# Fitting a nanobody to a PepSY-like domain

The target is a beta-lactamase-inhibitor-like, PepSY-like domain-containing protein from Chitinophagaceae, and the sequence here may be one domain of it. The site spans strands and loops where aromatic and aliphatic side chains sit among many glutamates and aspartates.

Target sequence: MELKPTYGIGDFKFGMKAADVIAKLGKPDKMYEDEEDENELIYQYNKSKLKFTFYQDHDGKLGYITCSNPTLTYQGKSVIQAPVEVVINEVFGNIQDWQEEDYNSFTTYISEKQWLVINAEYDEVTDIELGVPVKNDEEYDWR

The binder is a 113-residue nanobody that starts as: DVQLVESGGGLVQPGGSLRLSCAASESIHRILYLAWYRQGPGEQRELVAVIRLHNKRGYADSVKGRFTISRDNAKNMVYLLMSNLRPEDTAVYYCNRGKDGPWGQGTQVTVSS

Modelled complex:
Amino acid sequence: MELKPTYGIGDFKFGMKAADVIAKLGKPDKMYEDEEDENELIYQYNKSKLKFTFYQDHDGKLGYITCSNPTLTYQGKSVIQAPVEVVINEVFGNIQDWQEEDYNSFTTYISEKQWLVINAEYDEVTDIELGVPVKNDEEYDWR
Amino acid sequence: DVQLVESGGGLVQPGGSLRLSCAASESIHRILYLAWYRQGPGEQRELVAVIRLHNKRGYADSVKGRFTISRDNAKNMVYLLMSNLRPEDTAVYYCNRGKDGPWGQGTQVTVSS
């Protein structure tokens, strides 16, 4: 399952509908709206370790994916459970806009250009977050 | 480009509470990352709290359990609710999209008896 910044993860592309995800993975284990934003519909898949966020105010399009599945790769290299220093410097060595935020117990790396977030605890990557890019500061860049 | 303006600072007694506001010029719903930083006298600017898309929140250990970051998308506001304030929380507080600036004027919080 390959991470594709700005595009999606594996067979899951930004702009897909919930029905398209169900056709690939079946019914989600949990389905709920975000507590603070009812326009965000979340499908959670425990076996695949994926969460999908659909933007209901944008035709129910897939706009955000969270992944903690160890099978995730970038350019064929492992990301989850890998040393975060190796992931940032070697796996994502082509990304130059990292903003690092250290919270003692965990660290977050943020690339606004890629709409990519890498979360780590004890110097190992625990999960990634990927969002559909925003163009002109106003609209999602659906592809 | 989003402009961020801090307000709500003031003088408060130890143990008191204060709410800081960060007013955004544009919708914050689509901003990946927003944070509060602070700079005490003669100190480096440090991260205090962060709110990301989907209400993911992080806190510096020195404020965890005492400070709460939140947002109101309808008003384009980010808030920092500070409680059980201590003299060491005295600083200029800044709201920003990251650590690299540009920085606004900030809002002064002074915790003193």

All structures and binding effects here are a computer model's plausible guesses, not measurements. Numbering runs sequentially along each chain, without an antibody scheme. Each variant mutates the best binder so far, called the reference, and is compared with it.

## CDR1 and CDR2 against the strands

Problem: Binder Y33 in CDR1 hydrogen-bonds to target E101 and lies against target I110. What does Y33E do?

Solution: It is predicted to be tolerated, and the reference stays. The pose shifts, and E33 hydrogen-bonds to target Y103 while sitting near target E101. The new bond may offset the repulsion between the acids.

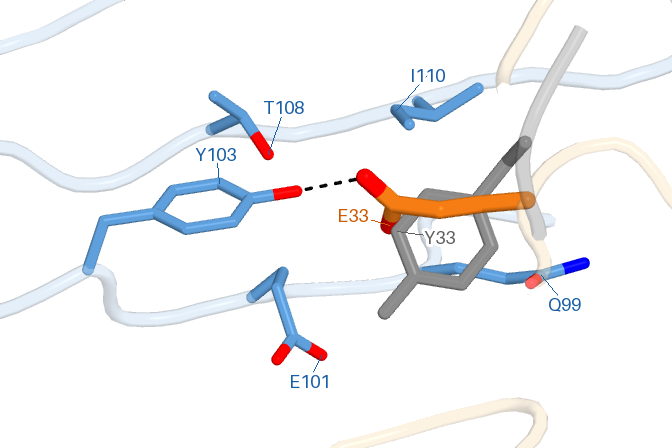
Y33E is shown with the old side chain in gray, the new one in orange and target residues, including E101, Y103 and I110, in blue. These views use one predicted model apiece and draw its polar contacts as dashes; some don't hold up in repeat predictions, and the text doesn't count them.

Problem: Binder Y33 touches target E101 and I110, while in CDR2, N55 hydrogen-bonds and R57 salt-bridges to target E36. How do Y33S, N55V and R57H fare together?

Solution: The variant ranks about level and is not kept. S33 and H57 hardly reach the target, V55 rests on target E129, and framework R71 engages target D34 and E36. Gains and losses may cancel.

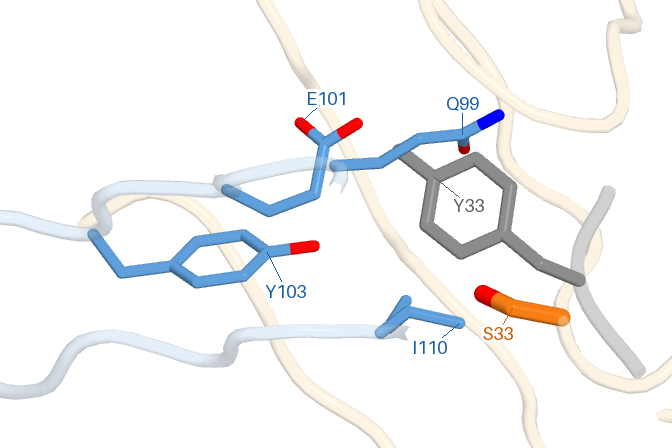
Y33S is shown near target E101, Y103 and I110.

Problem: Binder H54 in CDR2 hydrogen-bonds to target E40 and nestles against target Y55 and Y64. What follows from H54R?

Solution: The variant is predicted to bind more weakly. Its placement is too uncertain for contacts to explain why, though a long arginine may fit poorly where a compact ring sits.

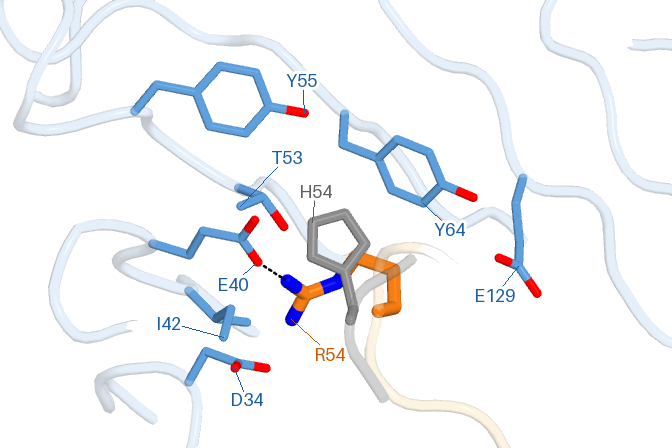
H54R is shown among target E40, Y55 and Y64.

Problem: Binder L32 touches target I110, E112, W115 and V117. Binder R52 meets target I110 and E129, and binder Y59 grazes target Y103. What about L32M, R52L and Y59R?

Solution: The calculation disfavors the trio. No reliable pose emerges, and no single mutation can be blamed.

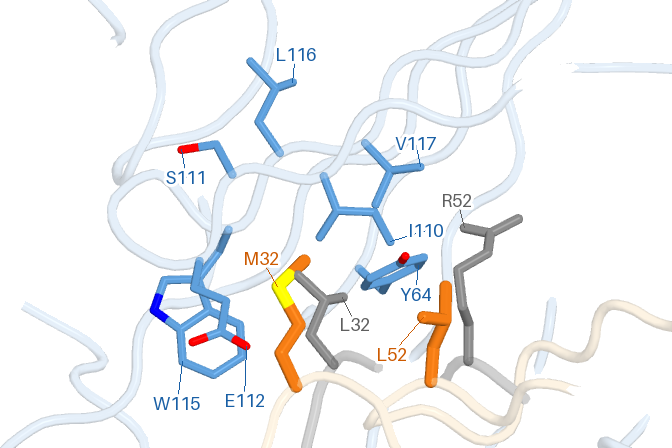
L32M and R52L are shown with target I110, W115 and V117.

## CDR2 and the surrounding acids

Problem: Binder R57 forms a salt bridge with target E36. What happens when R57E reverses its charge?

Solution: Predicted binding is about unchanged, and the reference stays. E57 has no lasting partner. The original bridge probably adds little, as is common for charge pairs exposed to water.

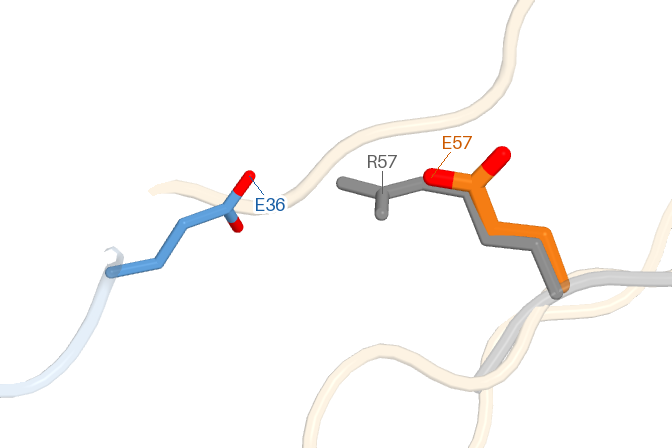
R57E is shown with target E36.

Problem: Binder L53 leans on target Y64. How does L53R compare?

Solution: It is predicted to bind more tightly and becomes the reference. R53 still touches target Y64, adding a salt bridge to target E40 and a hydrogen bond to target Y55. Binder R30 also pairs with target D37 and E40. Arginine's stem likely stands in for leucine while its charged tip reaches polar partners.

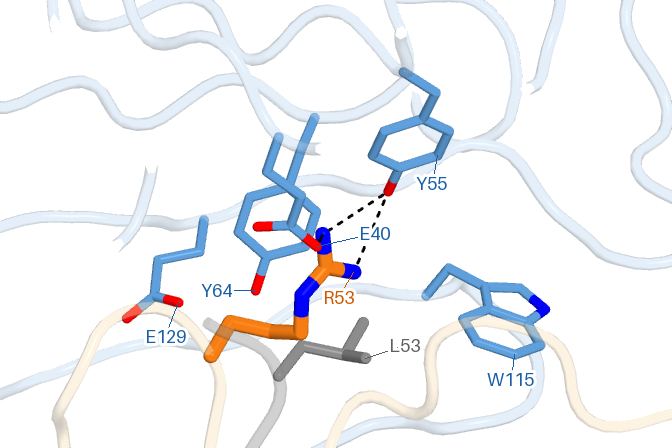
L53R is shown beside target E40, Y55 and Y64.

Problem: In this reference, binder K56 bridges to target D127 and E129. What is the effect of K56V?

Solution: It is expected to hurt. V56 makes no stable contact, and binder R30 loses its bridges to target D37 and E40. Valine presumably lacks the reach and charge that suit these strand acids.

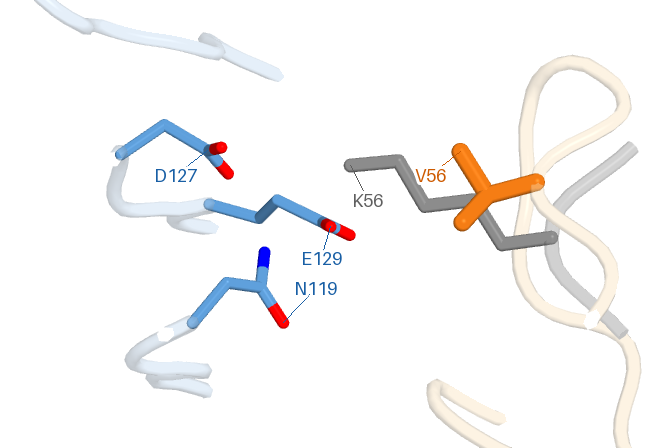
K56V is shown with target N119, D127 and E129.

## The acidic loop and the hydrophobic patch

Problem: Binder H29 in CDR1 now rests against target W115, V134 and Y140. Where does H29R rank?

Solution: It ranks higher and joins L53R in the reference. R29 forms salt bridges with target D37, E40 and D57 and lies along target Y55, while binder R30 settles onto target W115 and V134. The neighbors roughly trade places, which probably serves both the acidic and the nonpolar surface.

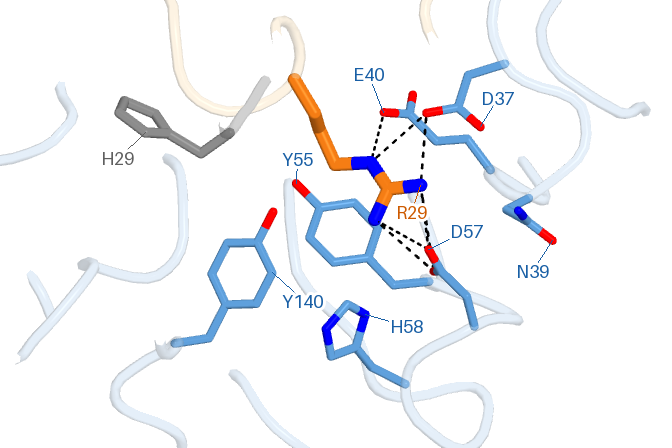
H29R is shown near target D37, E40, Y55 and D57, with the old binder laid onto the new pose.

Problem: Binder L32 sits against target Y64, I110, W115 and V117. In CDR2, I51 only brushes target E36, and G58 target Y103. What do L32I, I51H and G58Y do together?

Solution: The set is predicted to be advantageous, and all three enter the reference. I32 keeps its patch except for target W115, H51 hydrogen-bonds to target E36, and Y58 meets target Y103 and F106. Both the polar bond and the aromatic packing may contribute, but this variant cannot separate them.

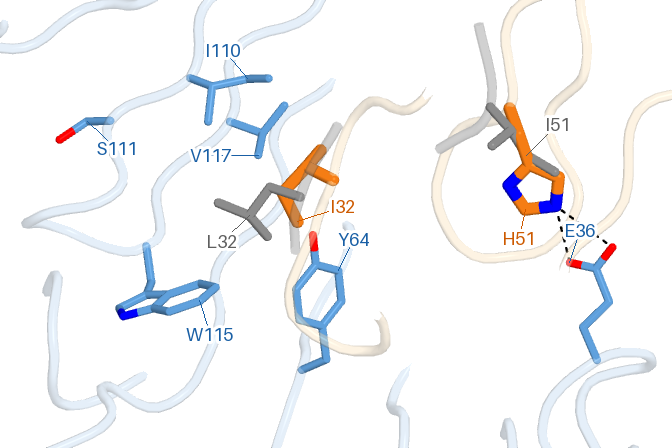
L32I and I51H are shown with target E36, Y64, I110 and V117.

## CDR3 and the neighboring loops

Problem: Binder Y33 touches target E101 and Y103. Binder H54 hydrogen-bonds to target E40 and T53 and contacts target I42 and Y64, while G98 in CDR3 skims target Q99 and E101. What comes of Y33R, H54G and G98Y?

Solution: The variant ranks lower. R33 bridges to target E101 and Y98 touches target Q99, but G54 gives up almost all of the histidine's contacts. The pose shifts, parting binder R29 from target D37 and E40. These losses may outweigh the gains.

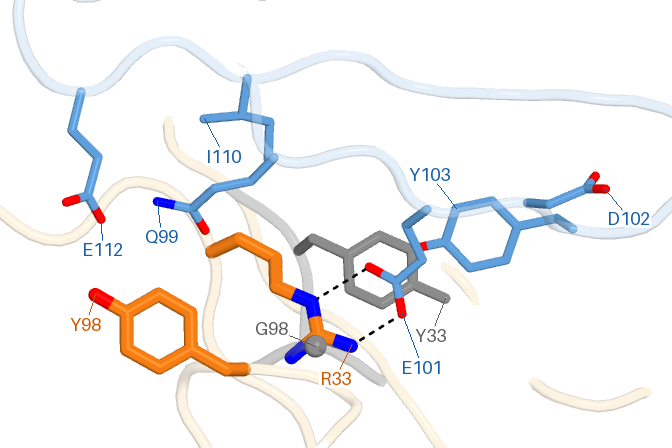
Y33R and G98Y are shown near target Q99, E101 and I110.

Problem: Binder G98 lies just within reach of target Q99 and E101. What does G98Y do alone?

Solution: It is disfavored by the calculation. Y98 rests on target Q99 and binder K99 gains contact with target E101, so the contacts do not explain the drop. Perhaps CDR3 needs glycine's small size or backbone freedom.

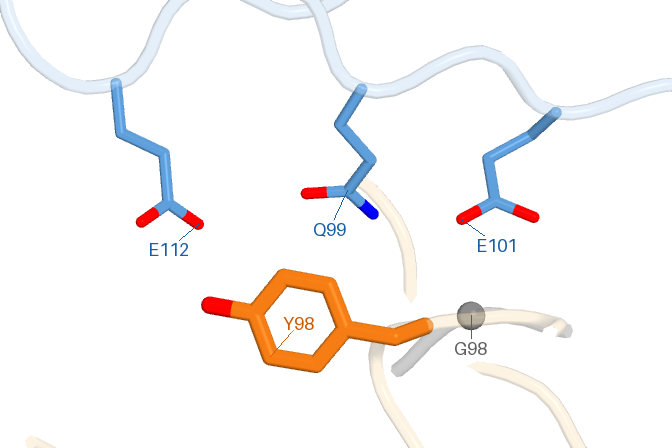
G98Y is shown with target Q99, E101 and E112.

## The middle of the strand surface

Problem: Binder R52 hydrogen-bonds to target Y103, T108 and N119 and bridges to target E129. How does R52T fare?

Solution: It is predicted to be tolerated, leaving the reference as it is. T52 scarcely reaches target Y103, while framework N73 gains a backbone hydrogen bond to target E36. The arginine's bonds may only just repay the cost of taking it out of water.

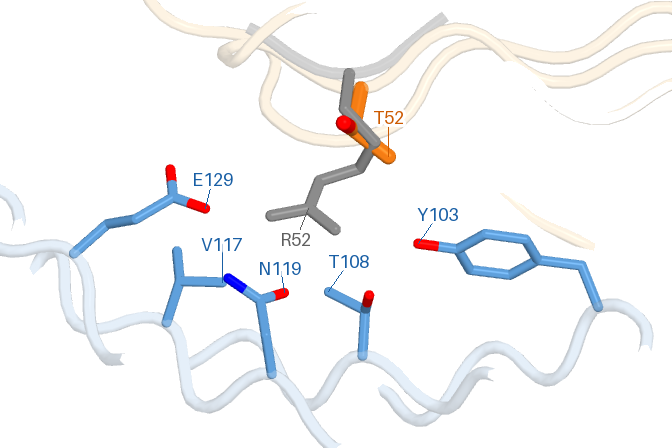
R52T is shown among target Y103, T108, N119 and E129.

Problem: Binder I32 contacts target Y64, I110 and V117, binder H54 bonds to target E40 and T53, and binder G98 grazes target Q99 and E101. What about I32L, H54G and G98Y?

Solution: This variant is predicted to bind far more weakly. L32 touches target I110 and W115, G54 has no steady partner, and Y98 hydrogen-bonds to target E112. Losing the histidine may compound the cost of G98Y, though each mutation's share is unknown.

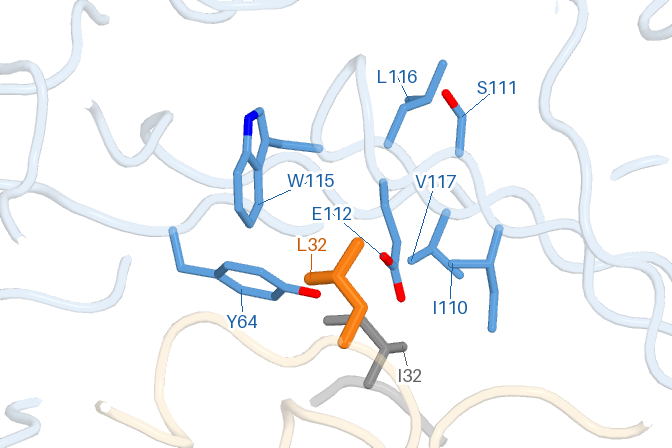
I32L is shown against target Y64, I110, W115 and V117.

Problem: Binder I32 occupies the patch around target I110, binder Y33 touches target E101 and Y103, and binder R52 has polar partners that include target E129. How do I32L, Y33R and R52T combine?

Solution: Together they are expected to hurt. L32 adds target W115, R33 bridges to target E101, and T52 only brushes target E129. Since R52T alone is neutral, the CDR1 mutations or their interplay with it are the likely cause.

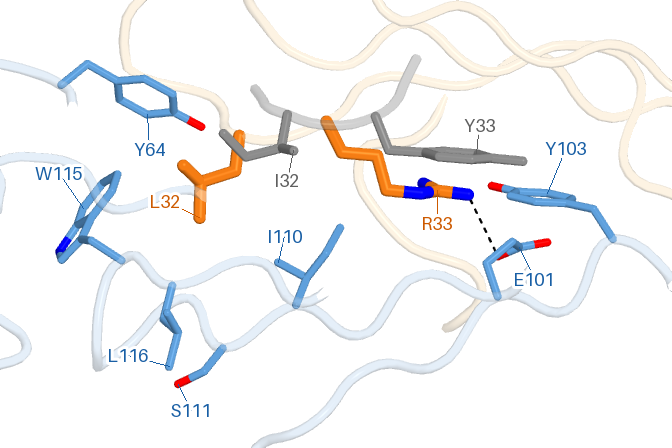
I32L and Y33R are shown with target E101, Y103, I110 and W115.

Problem: The ring of binder Y33 lies against target E101 and Y103. What does Y33L change?

Solution: The variant ranks lower. L33 touches target E101 and I110 but not Y103. That aromatic contact is absent from the starting design, which may explain why replacing the tyrosine is tolerated there and costly here.

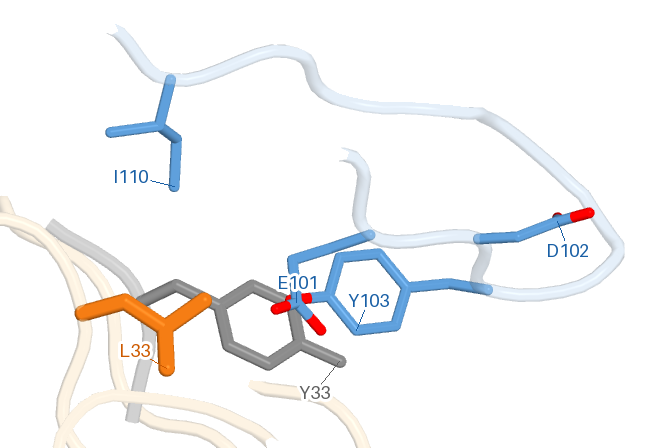
Y33L is shown near target E101, Y103 and I110.

## Polar contacts of CDR2 and CDR3

Problem: Binder H51 hydrogen-bonds to target E36. What happens when H51I restores the starting residue?

Solution: The mutation is predicted to be very damaging. I51 hardly reaches target E36, binder N55 loses target E35, and binder R52 loses its bonds to target Y103 and T108. This isolates H51 as important in the reference, probably because its polar ring holds the acidic loop as isoleucine cannot.

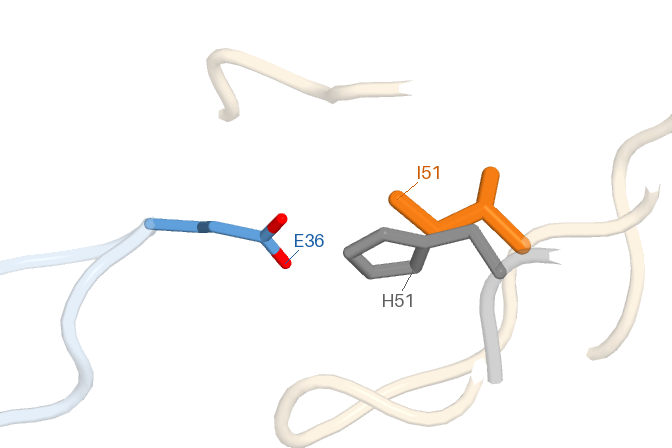
H51I is shown beside target E36.

Problem: Binder K99 in CDR3 hydrogen-bonds to the backbone of target E100, and its own backbone bonds to target E101. Where does K99A land?

Solution: It ranks far lower. A99 retains neither bond and merely grazes target E101. The lysine side chain may hold CDR3 where its backbone can also engage.

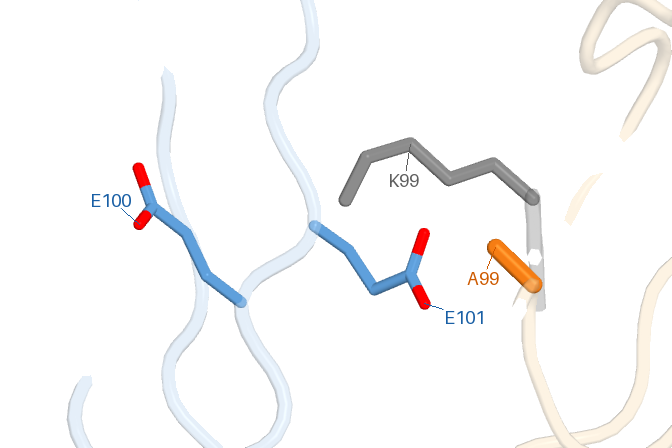
K99A is shown with target E100 and E101.

## The whole interface

The best design carries H29R, L32I, I51H, L53R and G58Y. It ranks far above the start, and its interface is predicted with moderate confidence.

Final sequence: DVQLVESGGGLVQPGGSLRLSCAASESIRRIIYLAWYRQGPGEQRELVAVHRRHNKRYYADSVKGRFTISRDNAKNMVYLLMSNLRPEDTAVYYCNRGKDGPWGQGTQVTVSS

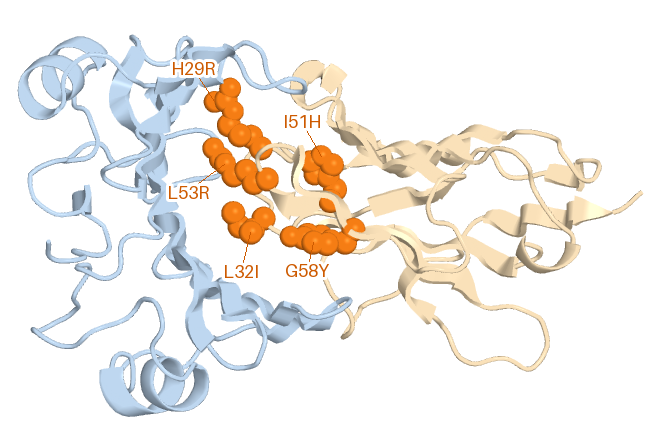
The final complex shows the target in pale blue and the binder in pale orange, with side chains that differ from the start as orange spheres.

The predictions favor long, positive side chains aimed at particular acids: binder R29 and R53 around target E40, and binder K56 at target D127 and E129. They also favor hydrogen-bond donors, with binder H51 at target E36 and binder K99 at the backbone of target E100. Binder Y33 appears to need its ring once it meets target Y103. Aliphatic I32 and aromatic Y58 on the binder cover nonpolar surface, though neither is tested alone.

Positive charge is not favored everywhere. Binder R52 and R57 can each be replaced at little predicted cost, and histidine ranks above arginine at position 54. The calculations argue against nonpolar replacements for binder H51, K56 and K99, and against a bulky ring in place of binder G98.